Researcher: The target is the HTH-type transcriptional repressor NsrR: MQLTSFTDYGLRALIYMASLPAERMTSISEVTEVYGLSRNHMVKIINQLSHTGFVTTVRGKNGGIRLGKPASTIRLGDVVRALEPLSLVNCTSDFCHITPACRLKSVLQQAVQNFLKELDNYTLADMVEDNSQLYRLLLVK

The starting design is this minibinder: GARERERRRLERRLRYLLRRSKEMPGEFAEFLREVEEEIRRAKGGKERAKLEEKRRLIYGIQLREKRSFKRRIAETRRALRALA

This is the structural model for those sequences.
Amino acid sequence: MQLTSFTDYGLRALIYMASLPAERMTSISEVTEVYGLSRNHMVKIINQLSHTGFVTTVRGKNGGIRLGKPASTIRLGDVVRALEPLSLVNCTSDFCHITPACRLKSVLQQAVQNFLKELDNYTLADMVEDNSQLYRLLLVK
Amino acid sequence: GARERERRRLERRLRYLLRRSKEMPGEFAEFLREVEEEIRRAKGGKERAKLEEKRRLIYGIQLREKRSFKRRIAETRRALRALA
């Protein structure tokens, strides 16, 4: 199972912002340069993160982007809930009359909730604190 | 019992945090030395400006990590006192 690239890159953008000193603004350009990502793709991601309150955008000469709330208050499960489509099977009008498929949907929904519950044990701050591999990525070429 | 296992867990965590807080400054000193060498070798003003921003970033990250270690050490010590 693999998260969508939208969610994956959204998590990476938040981790980068969380790795920066408090009050330091960054930009979509800086984030894309760090990760080698499409600018157009990152714009869409940042817009969604801003809409959900995980990112604050500031317009103008000294503007940019930053975390919308402290990294220690951002649970990984909440980010995934905001970004990832979490329906694993199609059980809508045209297909949701088969009894085994309905039971399968219920079991898979429970598995997704368990996955999210595990992610709820971790914050964005946990991803960046004492993270030598992350600092190597950011600081050494 | 459970109380004694928790006390041992917190003592291991405290020892780990104290060790890492002593080691971390040396790691950042190495990052800084590398960037400062790159600054000395920079051929243009734009390249130098990017490298100086990187140096400021390293300092800022180091400060945040120092505060994080202080906070986590204090939290662990408080938890140990609560078990005493």
């Amino acid at each position: 199972m693999q998260l969508t690239s939208f969610t994956d890159y959204g998590l990476r953008a938040l981790i980068y912002m969380a790795s920066l000193p408090a009050e330091r603004m960054t930009s979509i350009s800086e984030v894309t340069e760090v990760y080698g990502l499409s600018r157009n793709h990152m714009v869409k991601i940042i817009n969604q993160l801003s809409h959900t309150g995980f990112v604050t955008t500031v317009r103008g000469k000294n503007g940019g982007i930053r975390l919308g709330k402290p990294a220690s208050t951002i649970r990984l499960g909440d980010v995934v809930r905001a970004l990832e489509p979490l329906s694993l099977v199609n059980c809508t009008s045209d297909f949701c009359h088969i009894t085994p498929a309905c039971r399968l949907k219920s079991v898979l929904q429970q598995a997704v909730q368990n996955f999210l519950k595990e992610l709820d044990n971790y914050t964005l701050a946990d991803m960046v604190e004492d993270n030598s591999q992350l600092y190597r990525l950011l600081l050494v070429k | 019992g459970a109380r004694e296992r928790e006390r041992r867990r917190l003592e291991r965590r405290l020892r780990y945090l104290l060790r890492r807080s002593k080691e971390m400054p040396g790691e950042f000193a190495e990052f800084l030395r590398e960037v400062e060498e790159e600054i000395r070798r920079a051929k243009g003003g734009k390249e130098r400006a990017k490298l100086e921003e990187k140096r400021r970033l390293i300092y800022g990250i180091q400060l945040r990590e120092k505060r994080s270690f202080k906070r986590r050490i204090a939290e662990t010590r408080r938890a140990l006192r609560a078990l005493a």

Modeller: All the structures and outcomes here are computed predictions rather than measurements, and real binding may differ.

Researcher: The first round gives the binder aspartate in place of Glu53 and isoleucine in place of Leu57, both in its second helix. Glu53 forms a salt bridge with target Arg24, and Leu57 rests against target Leu20, Pro21 and Leu139. Would you expect this pair to loosen the binder's hold?

Modeller: No, the predicted hold is much tighter, and this becomes the running best. Asp53 keeps the salt bridge, though it sits near the target's similarly charged Glu30. Ile57 meets target Leu20, Arg24 and Leu139. The shorter acid or the differently branched side chain may fit better, but neither can be credited alone.

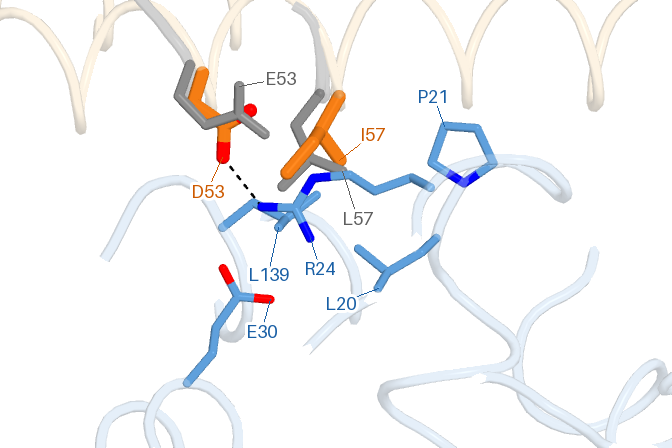
Aspartate in place of Glu53 and isoleucine in place of Leu57, with old side chains gray, new ones orange, and target Leu20, Pro21, Arg24, Glu30 and Leu139 blue. In every panel, a dashed line is a polar contact in that particular model; the text goes by what most predictions agree on, which may be fewer bonds.

Researcher: How does aspartate in place of Ile57, at that contact with target Leu20, Arg24 and Leu139, stack up against the running best?

Modeller: Roughly level in predicted binding, so isoleucine stays. Asp57 touches target Pro21 and takes over the salt bridge to target Arg24 from binder Asp53. That pairing may offset the lost hydrophobic contact.

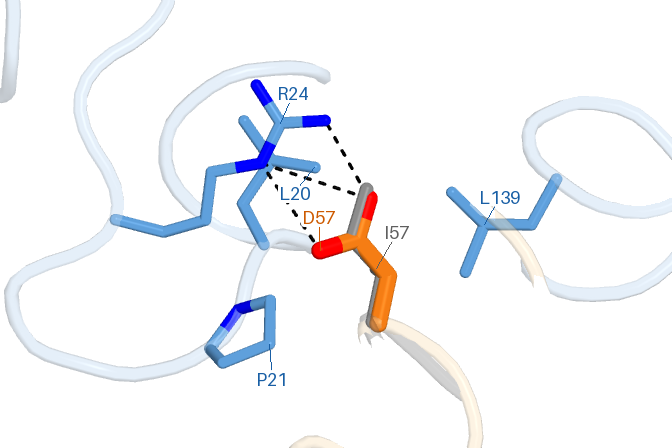
Aspartate in place of Ile57, with target Leu20, Pro21, Arg24 and Leu139.

Researcher: Binder Ile58 lies against target Leu139, while Gly60 only grazes target Pro21. Would tryptophan in place of Ile58 and tyrosine in place of Gly60 be a gain or a loss?

Modeller: A large predicted loss. Trp58 reaches target Tyr135, Arg136 and Leu139, and Tyr60 meets target Leu20 and Pro21, but binder Ile61 leaves Pro21. The added bulk may keep the helix from seating well.

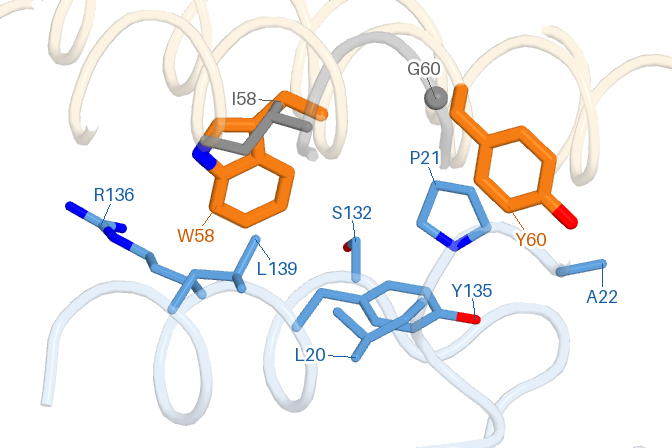
Tryptophan in place of Ile58 and tyrosine in place of Gly60, with target Leu20, Pro21, Tyr135, Arg136 and Leu139.

Researcher: In the binder's first helix, Phe31 contacts target Ser132, Arg136 and Val140, and Glu38 just brushes that valine. Classify the effect on binding of leucine in place of Phe31 with glutamine in place of Glu38: increased, decreased or unchanged?

Modeller: Increased, in the prediction, and both are carried forward. Leu31 keeps target Arg136 and Val140, while Gln38 hydrogen-bonds to the valine's backbone. A smaller hydrophobe may fit more easily, or an amide may suit that backbone better than an acid.

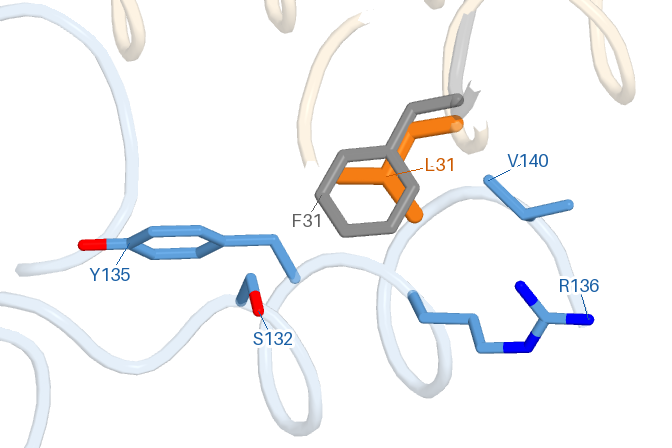
Leucine in place of Phe31, with target Ser132, Tyr135, Arg136 and Val140.

Researcher: Binder Gly26 has no lasting target contact, and Ile57 now sits against target Leu20, Pro21, Arg24 and Leu139. Would proline in place of Gly26 and leucine in place of Ile57 loosen the hold?

Modeller: Yes, the modelled hold loosens greatly. Pro26 stays off the target and Leu57 keeps the same partners, but binder Pro25 and Glu27 gain contacts while Glu34 and Gln38 lose target Val140. Proline's rigidity may reposition the first helix, though leucine could contribute too.

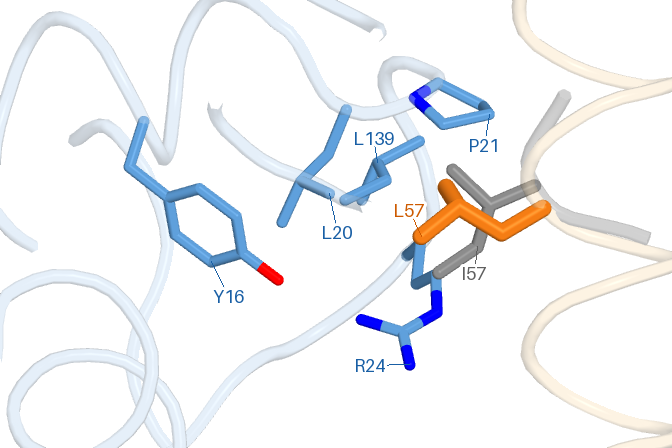
Leucine in place of Ile57, with target Tyr16, Leu20, Pro21, Arg24 and Leu139.

Researcher: Binder Asp53 pairs with target Arg24, and Glu65 hydrogen-bonds to the target's Tyr135 and Asp130 backbone. How does leucine in place of Asp53, with aspartate in place of Glu65, compare with the running best?

Modeller: Far behind it in predicted binding. Leu53 hardly reaches target Arg24, whereas Asp65 preserves the hydrogen bonds. The missing salt bridge is a plausible cause, although the shorter acid may also cost something.

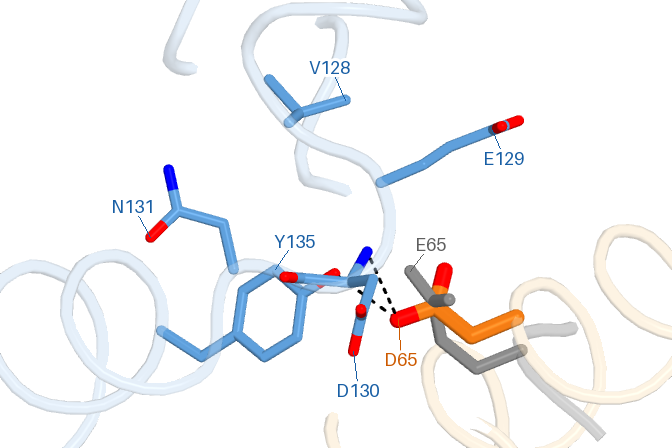
Aspartate in place of Glu65, with target Glu129, Asp130 and Tyr135.

Researcher: Binder Phe28 leans on target Tyr135. Would leucine in place of Phe28 be a gain or a loss?

Modeller: A predicted gain, and it joins the running best. Leu28 only skims target Ser132 and Tyr135, and binder Gln38 loses its bond to target Val140. However, binder Arg20 and Met24 now settle against target Asp130, with Met24 also meeting Ser132. Removing the ring probably lets this stretch of helix sit closer.

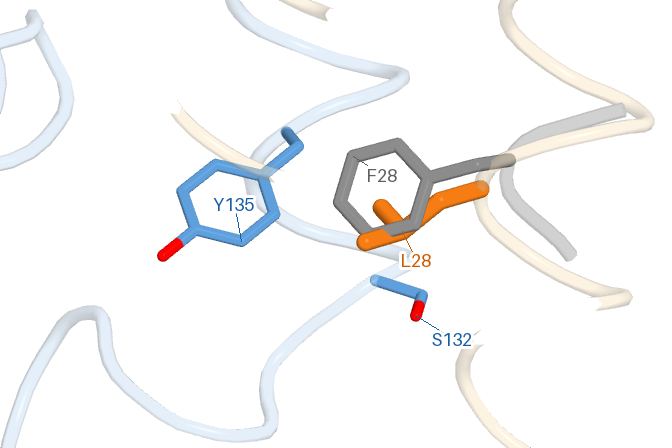
Leucine in place of Phe28, with target Ser132 and Tyr135.

Researcher: Binder Leu31 now touches target Tyr135, Arg136 and Val140, and Ile57 touches target Leu20, Pro21, Arg24 and Leu139. Classify the effect of methionine in place of Leu31 with leucine in place of Ile57.

Modeller: Computed binding is decreased. Both positions keep their partners, so the contacts do not explain the drop.

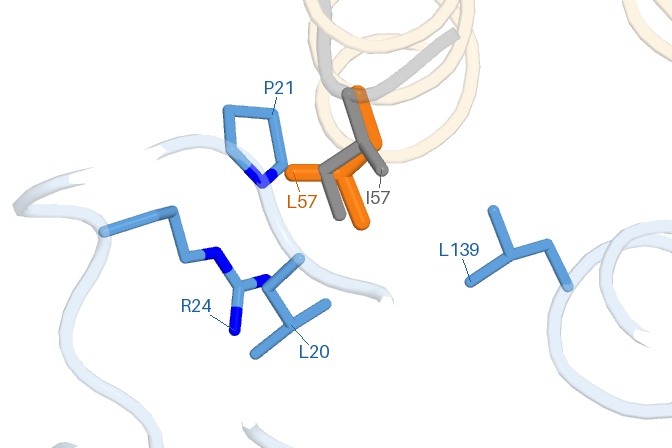
Leucine in place of Ile57, with target Leu20, Pro21, Arg24 and Leu139.

Researcher: Binder Lys54 lies along target Leu139 and hydrogen-bonds to its backbone, while Arg72 forms a salt bridge with target Glu129. Would you expect tryptophan in place of Lys54 and aspartate in place of Arg72 to loosen the hold?

Modeller: Yes, it is predicted to loosen sharply. Trp54 still touches target Leu139 but loses the hydrogen bond, and Asp72 puts a negative charge beside target Glu129. The lost bond, the switch from attraction to repulsion, or both could be responsible.

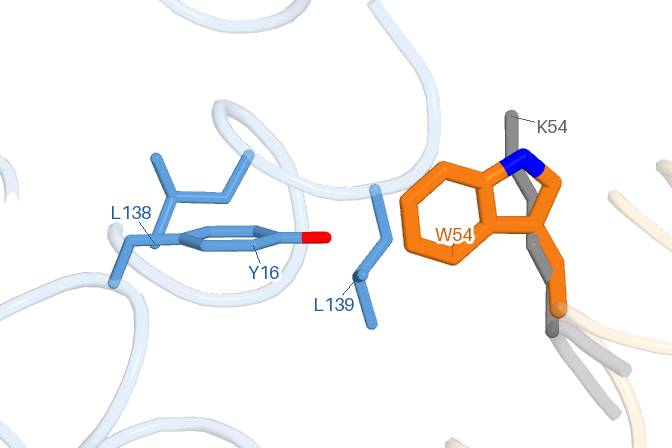
Tryptophan in place of Lys54, with target Tyr16, Leu138 and Leu139.

Researcher: Binder Arg64 hydrogen-bonds to the target backbone at Ala18, Ser19 and Leu20, and Glu65 does so at Asp130. Both also bond to target Tyr135. How does histidine in place of Arg64, with methionine in place of Glu65, stack up?

Modeller: Far behind the running best, as modelled. Neither new residue keeps a stable target contact. Histidine probably lacks arginine's reach, and methionine cannot reproduce a carboxylate's hydrogen bonds.

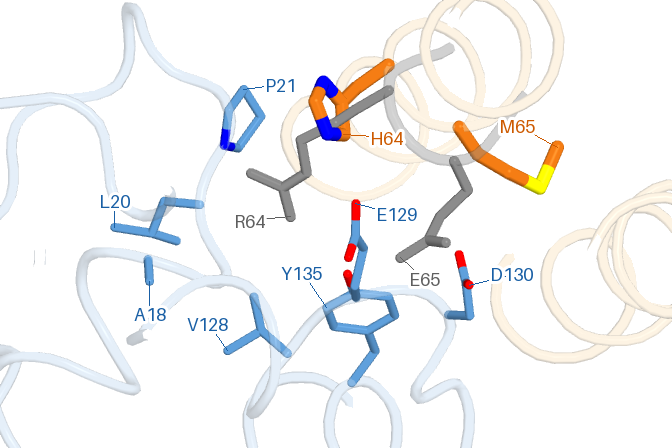
Histidine in place of Arg64 and methionine in place of Glu65, with target Ala18, Leu20, Asp130 and Tyr135.

Researcher: Would lysine in place of Ile57, against target Leu20, Pro21, Arg24 and Leu139, be a gain or a loss?

Modeller: A large loss in predicted binding. Lys57 keeps those neighbours and even adds a hydrogen bond to target Tyr16 and a salt bridge to target Glu30. But it brings a positive charge close to target Arg24. Since aspartate is tolerated here, the sign of the charge seems to matter.

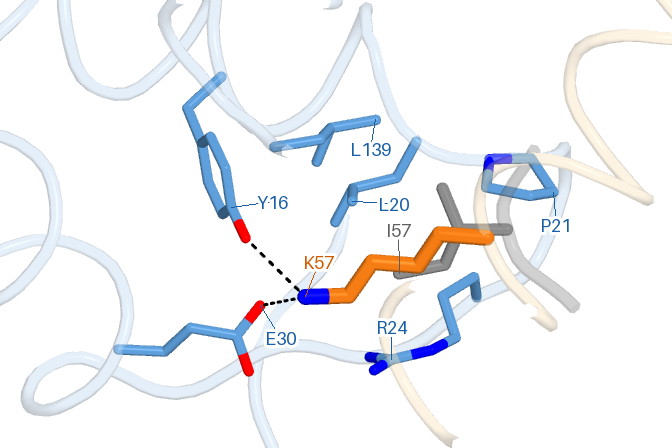
Lysine in place of Ile57, with target Tyr16, Leu20, Pro21, Arg24, Glu30 and Leu139.

Researcher: Binder Arg20 rests on target Asp130 and forms a salt bridge with it. With histidine in place of Arg20, is binding increased, decreased or unchanged?

Modeller: Decreased, by the prediction. His20 makes no lasting contact, likely because it is shorter and mostly uncharged. Binder Arg72 picks up a salt bridge to target Asp130, apparently without making up the difference.

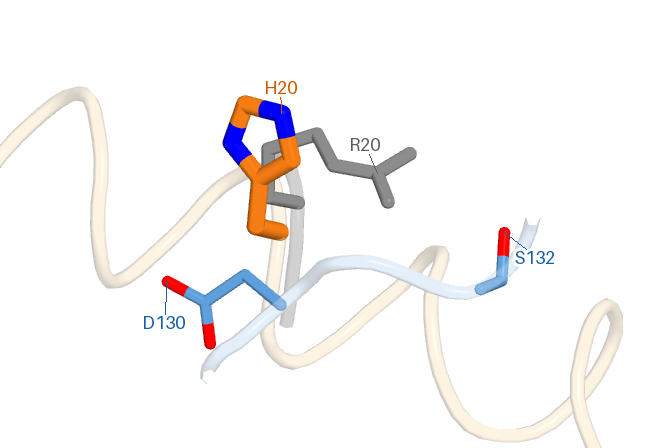
Histidine in place of Arg20, with target Asp130 and Ser132.

Researcher: Binder Val35 scarcely reaches target Val140, and Lys54 touches target Leu139 and bonds to its backbone. Would tryptophan in place of both Val35 and Lys54 loosen the hold?

Modeller: Yes, the expected hold is much looser. Both rings touch target Leu139, and Trp35 also meets Val140, but the backbone bond disappears and binder Leu31 loses that valine. Crowding may compound the missing bond.

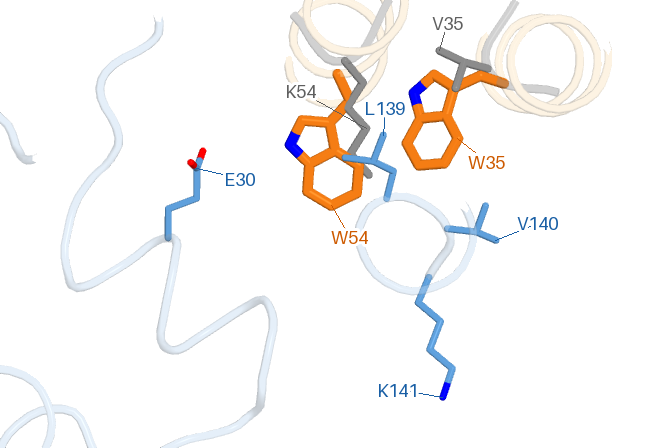
Tryptophan in place of both Val35 and Lys54, with target Glu30, Leu139, Val140 and Lys141.

Researcher: Binder Glu27 touches target Ser132 and hydrogen-bonds to it. Where does leucine in place of Glu27 stand against the running best?

Modeller: Behind it in computed binding. Leu27 still touches the serine but its side chain cannot hydrogen-bond, which suggests this spot prefers a polar partner.

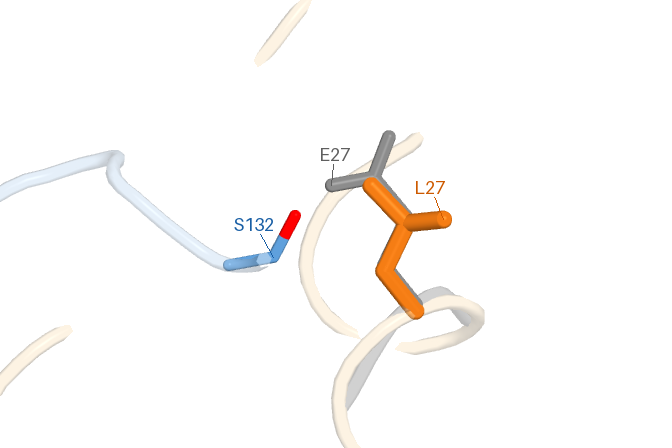
Leucine in place of Glu27, with target Ser132.

Researcher: Binder Arg20 pairs with target Asp130, and Leu31 nestles among target Tyr135, Arg136 and Val140. Would lysine in place of both Arg20 and Leu31 be a gain or a loss?

Modeller: A large predicted loss. Those contacts give way to faint ones, Lys20 with target Asp130 and Lys31 with target Leu139, and binder Glu27 replaces Glu34 as the salt-bridge partner of target Arg136. Charge alone may not substitute for arginine, and lysine probably suits leucine's hydrophobic niche poorly, but the effects are not separated.

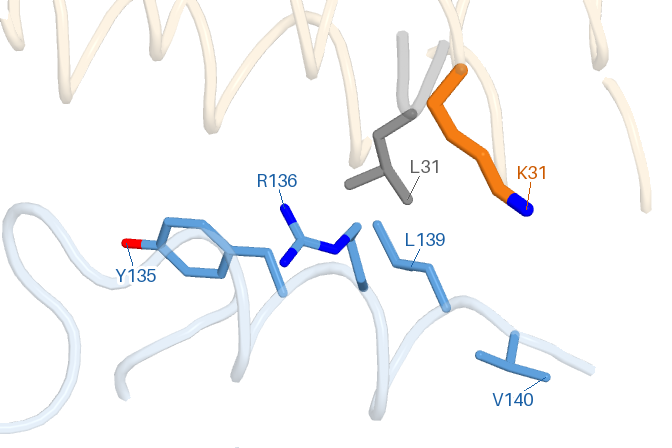
Lysine in place of Leu31, with target Tyr135, Arg136, Leu139 and Val140.

Researcher: Binder Glu65 lies against target Glu129 and bonds to the target's Tyr135 and Asp130 backbone. Classify the effect of arginine in place of Glu65.

Modeller: Predicted binding is greatly decreased. Arg65 gains a salt bridge to target Asp130, but the glutamate's bonds vanish, binder Arg20 loses its own bridge to that aspartate, and binder Arg64 loses target Tyr135. The hydrogen-bond network seems to matter more than matching the nearby charge.

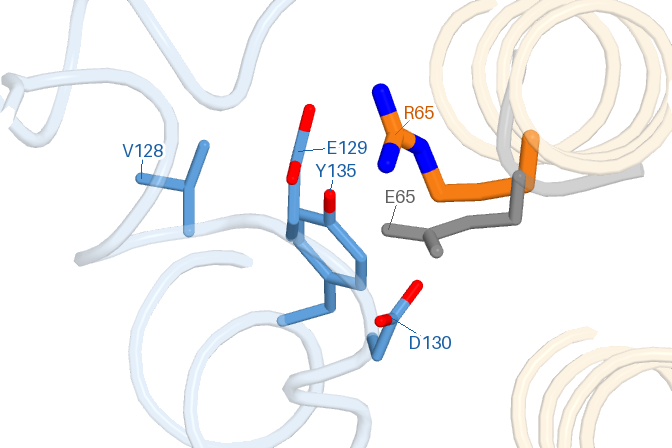
Arginine in place of Glu65, with target Val128, Glu129, Asp130 and Tyr135.

Researcher: Binder Glu52 has no consistent target partner, while Arg64 bonds to target Tyr135 and the backbone from Ala18 to Leu20. Would lysine in place of Glu52 and glutamine in place of Arg64 loosen the hold?

Modeller: Yes, the modelled hold loosens. Lys52 also finds no partner, and Gln64 trades arginine's network for a bond to the backbone of target Ala22. That trade is the likelier cause, though it is not isolated.

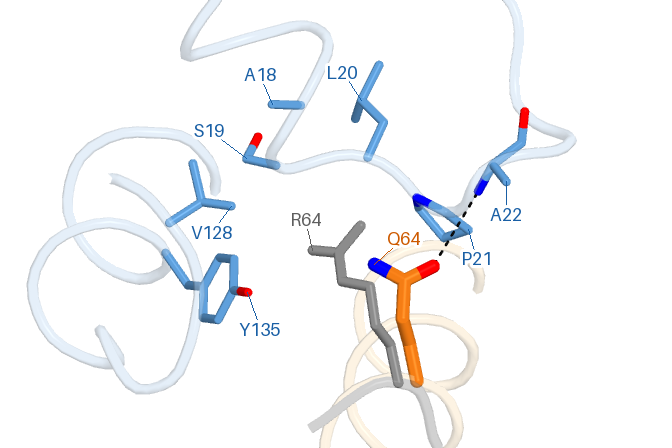
Glutamine in place of Arg64, with target Ala18, Ser19, Leu20, Ala22 and Tyr135.

Researcher: Binder Leu28 skims target Ser132 and Tyr135, and Ile57 contacts target Leu20, Pro21, Arg24 and Leu139. How does phenylalanine in place of Leu28, with leucine in place of Ile57, stack up?

Modeller: Far behind the running best in predicted binding. Leu57 keeps the same partners. Phe28 rests on target Tyr135 again, while binder Met24 loses target Asp130, Ser132 and Tyr135. This fits the idea that the ring holds Met24 away, though Leu57 may add to the loss.

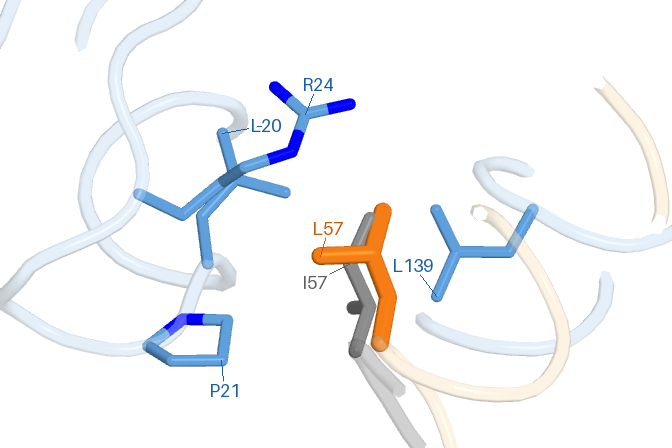
Leucine in place of Ile57, with target Leu20, Pro21, Arg24 and Leu139.

Researcher: Binder Met24 spans target Asp130, Ser132 and Tyr135, and Ser68 hydrogen-bonds to target Glu129. Would histidine in place of Met24 and tyrosine in place of Ser68 be a gain or a loss?

Modeller: Neither, as predicted binding is about the same, and the running best stays. His24 keeps target Asp130 and Ser132, and Tyr68 lies against target Glu129. Binder Tyr16 loses its bond to target Asp130, and binder Arg72 its bridge to target Glu129. The new packing may compensate.

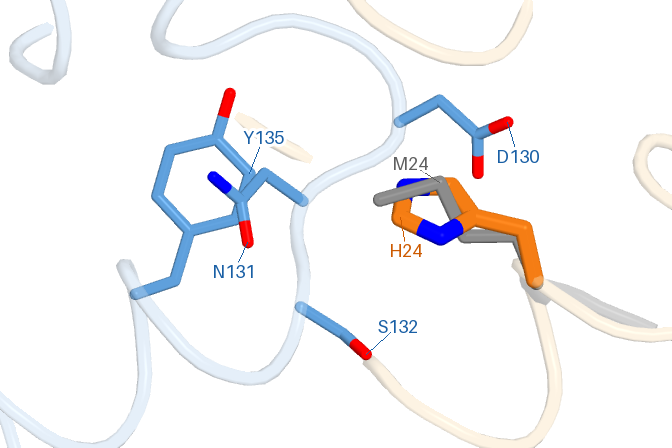
Histidine in place of Met24, with target Asp130, Asn131, Ser132 and Tyr135.

Researcher: Which design comes out best overall?

Modeller: The one from the seventh round, carrying the replacements Leu28, Leu31, Gln38, Asp53 and Ile57. It has a confidently modelled interface and ranks far above the start in predicted binding: GARERERRRLERRLRYLLRRSKEMPGELAELLREVEEQIRRAKGGKERAKLEDKRRIIYGIQLREKRSFKRRIAETRRALRALA

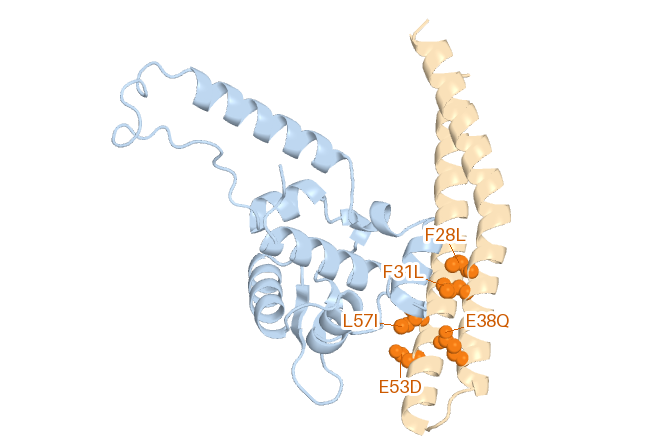
The whole final complex, with the target pale blue, the binder pale orange, and side chains that differ from the start as orange spheres.

Researcher: What does this target want from a binder?

Modeller: The predictions favor a polar network around target Tyr135 and the acidic Glu129–Asp130 loop. On the binder, that means a long hydrogen-bond donor at Arg64, an acceptor at Glu65, and Arg20 facing the loop, supported by Tyr16, Ser68, Arg71 and Arg72. They also favor binder Glu27 bonding to target Ser132 and, judging only from paired replacements, an acid at 53 for target Arg24 and lysine at 54 for the backbone of target Leu139.

For packing, they favor moderately sized binder side chains: isoleucine at 57 against target Leu20, Pro21 and Leu139, leucine at 31 against target Tyr135 and Val140, and leucine at 28, which seems to let Met24 reach the target. Aspartate at 57 fares about as well as isoleucine.

They disfavor lysine at binder position 57, arginine at 65, histidine at 20 and leucine at 27. Variants with large aromatics at 35, 54, 58 or 60 also fare badly, though each carries a second replacement. Across these rounds, an added contact or salt bridge is no assurance of better predicted binding, especially when it displaces existing ones.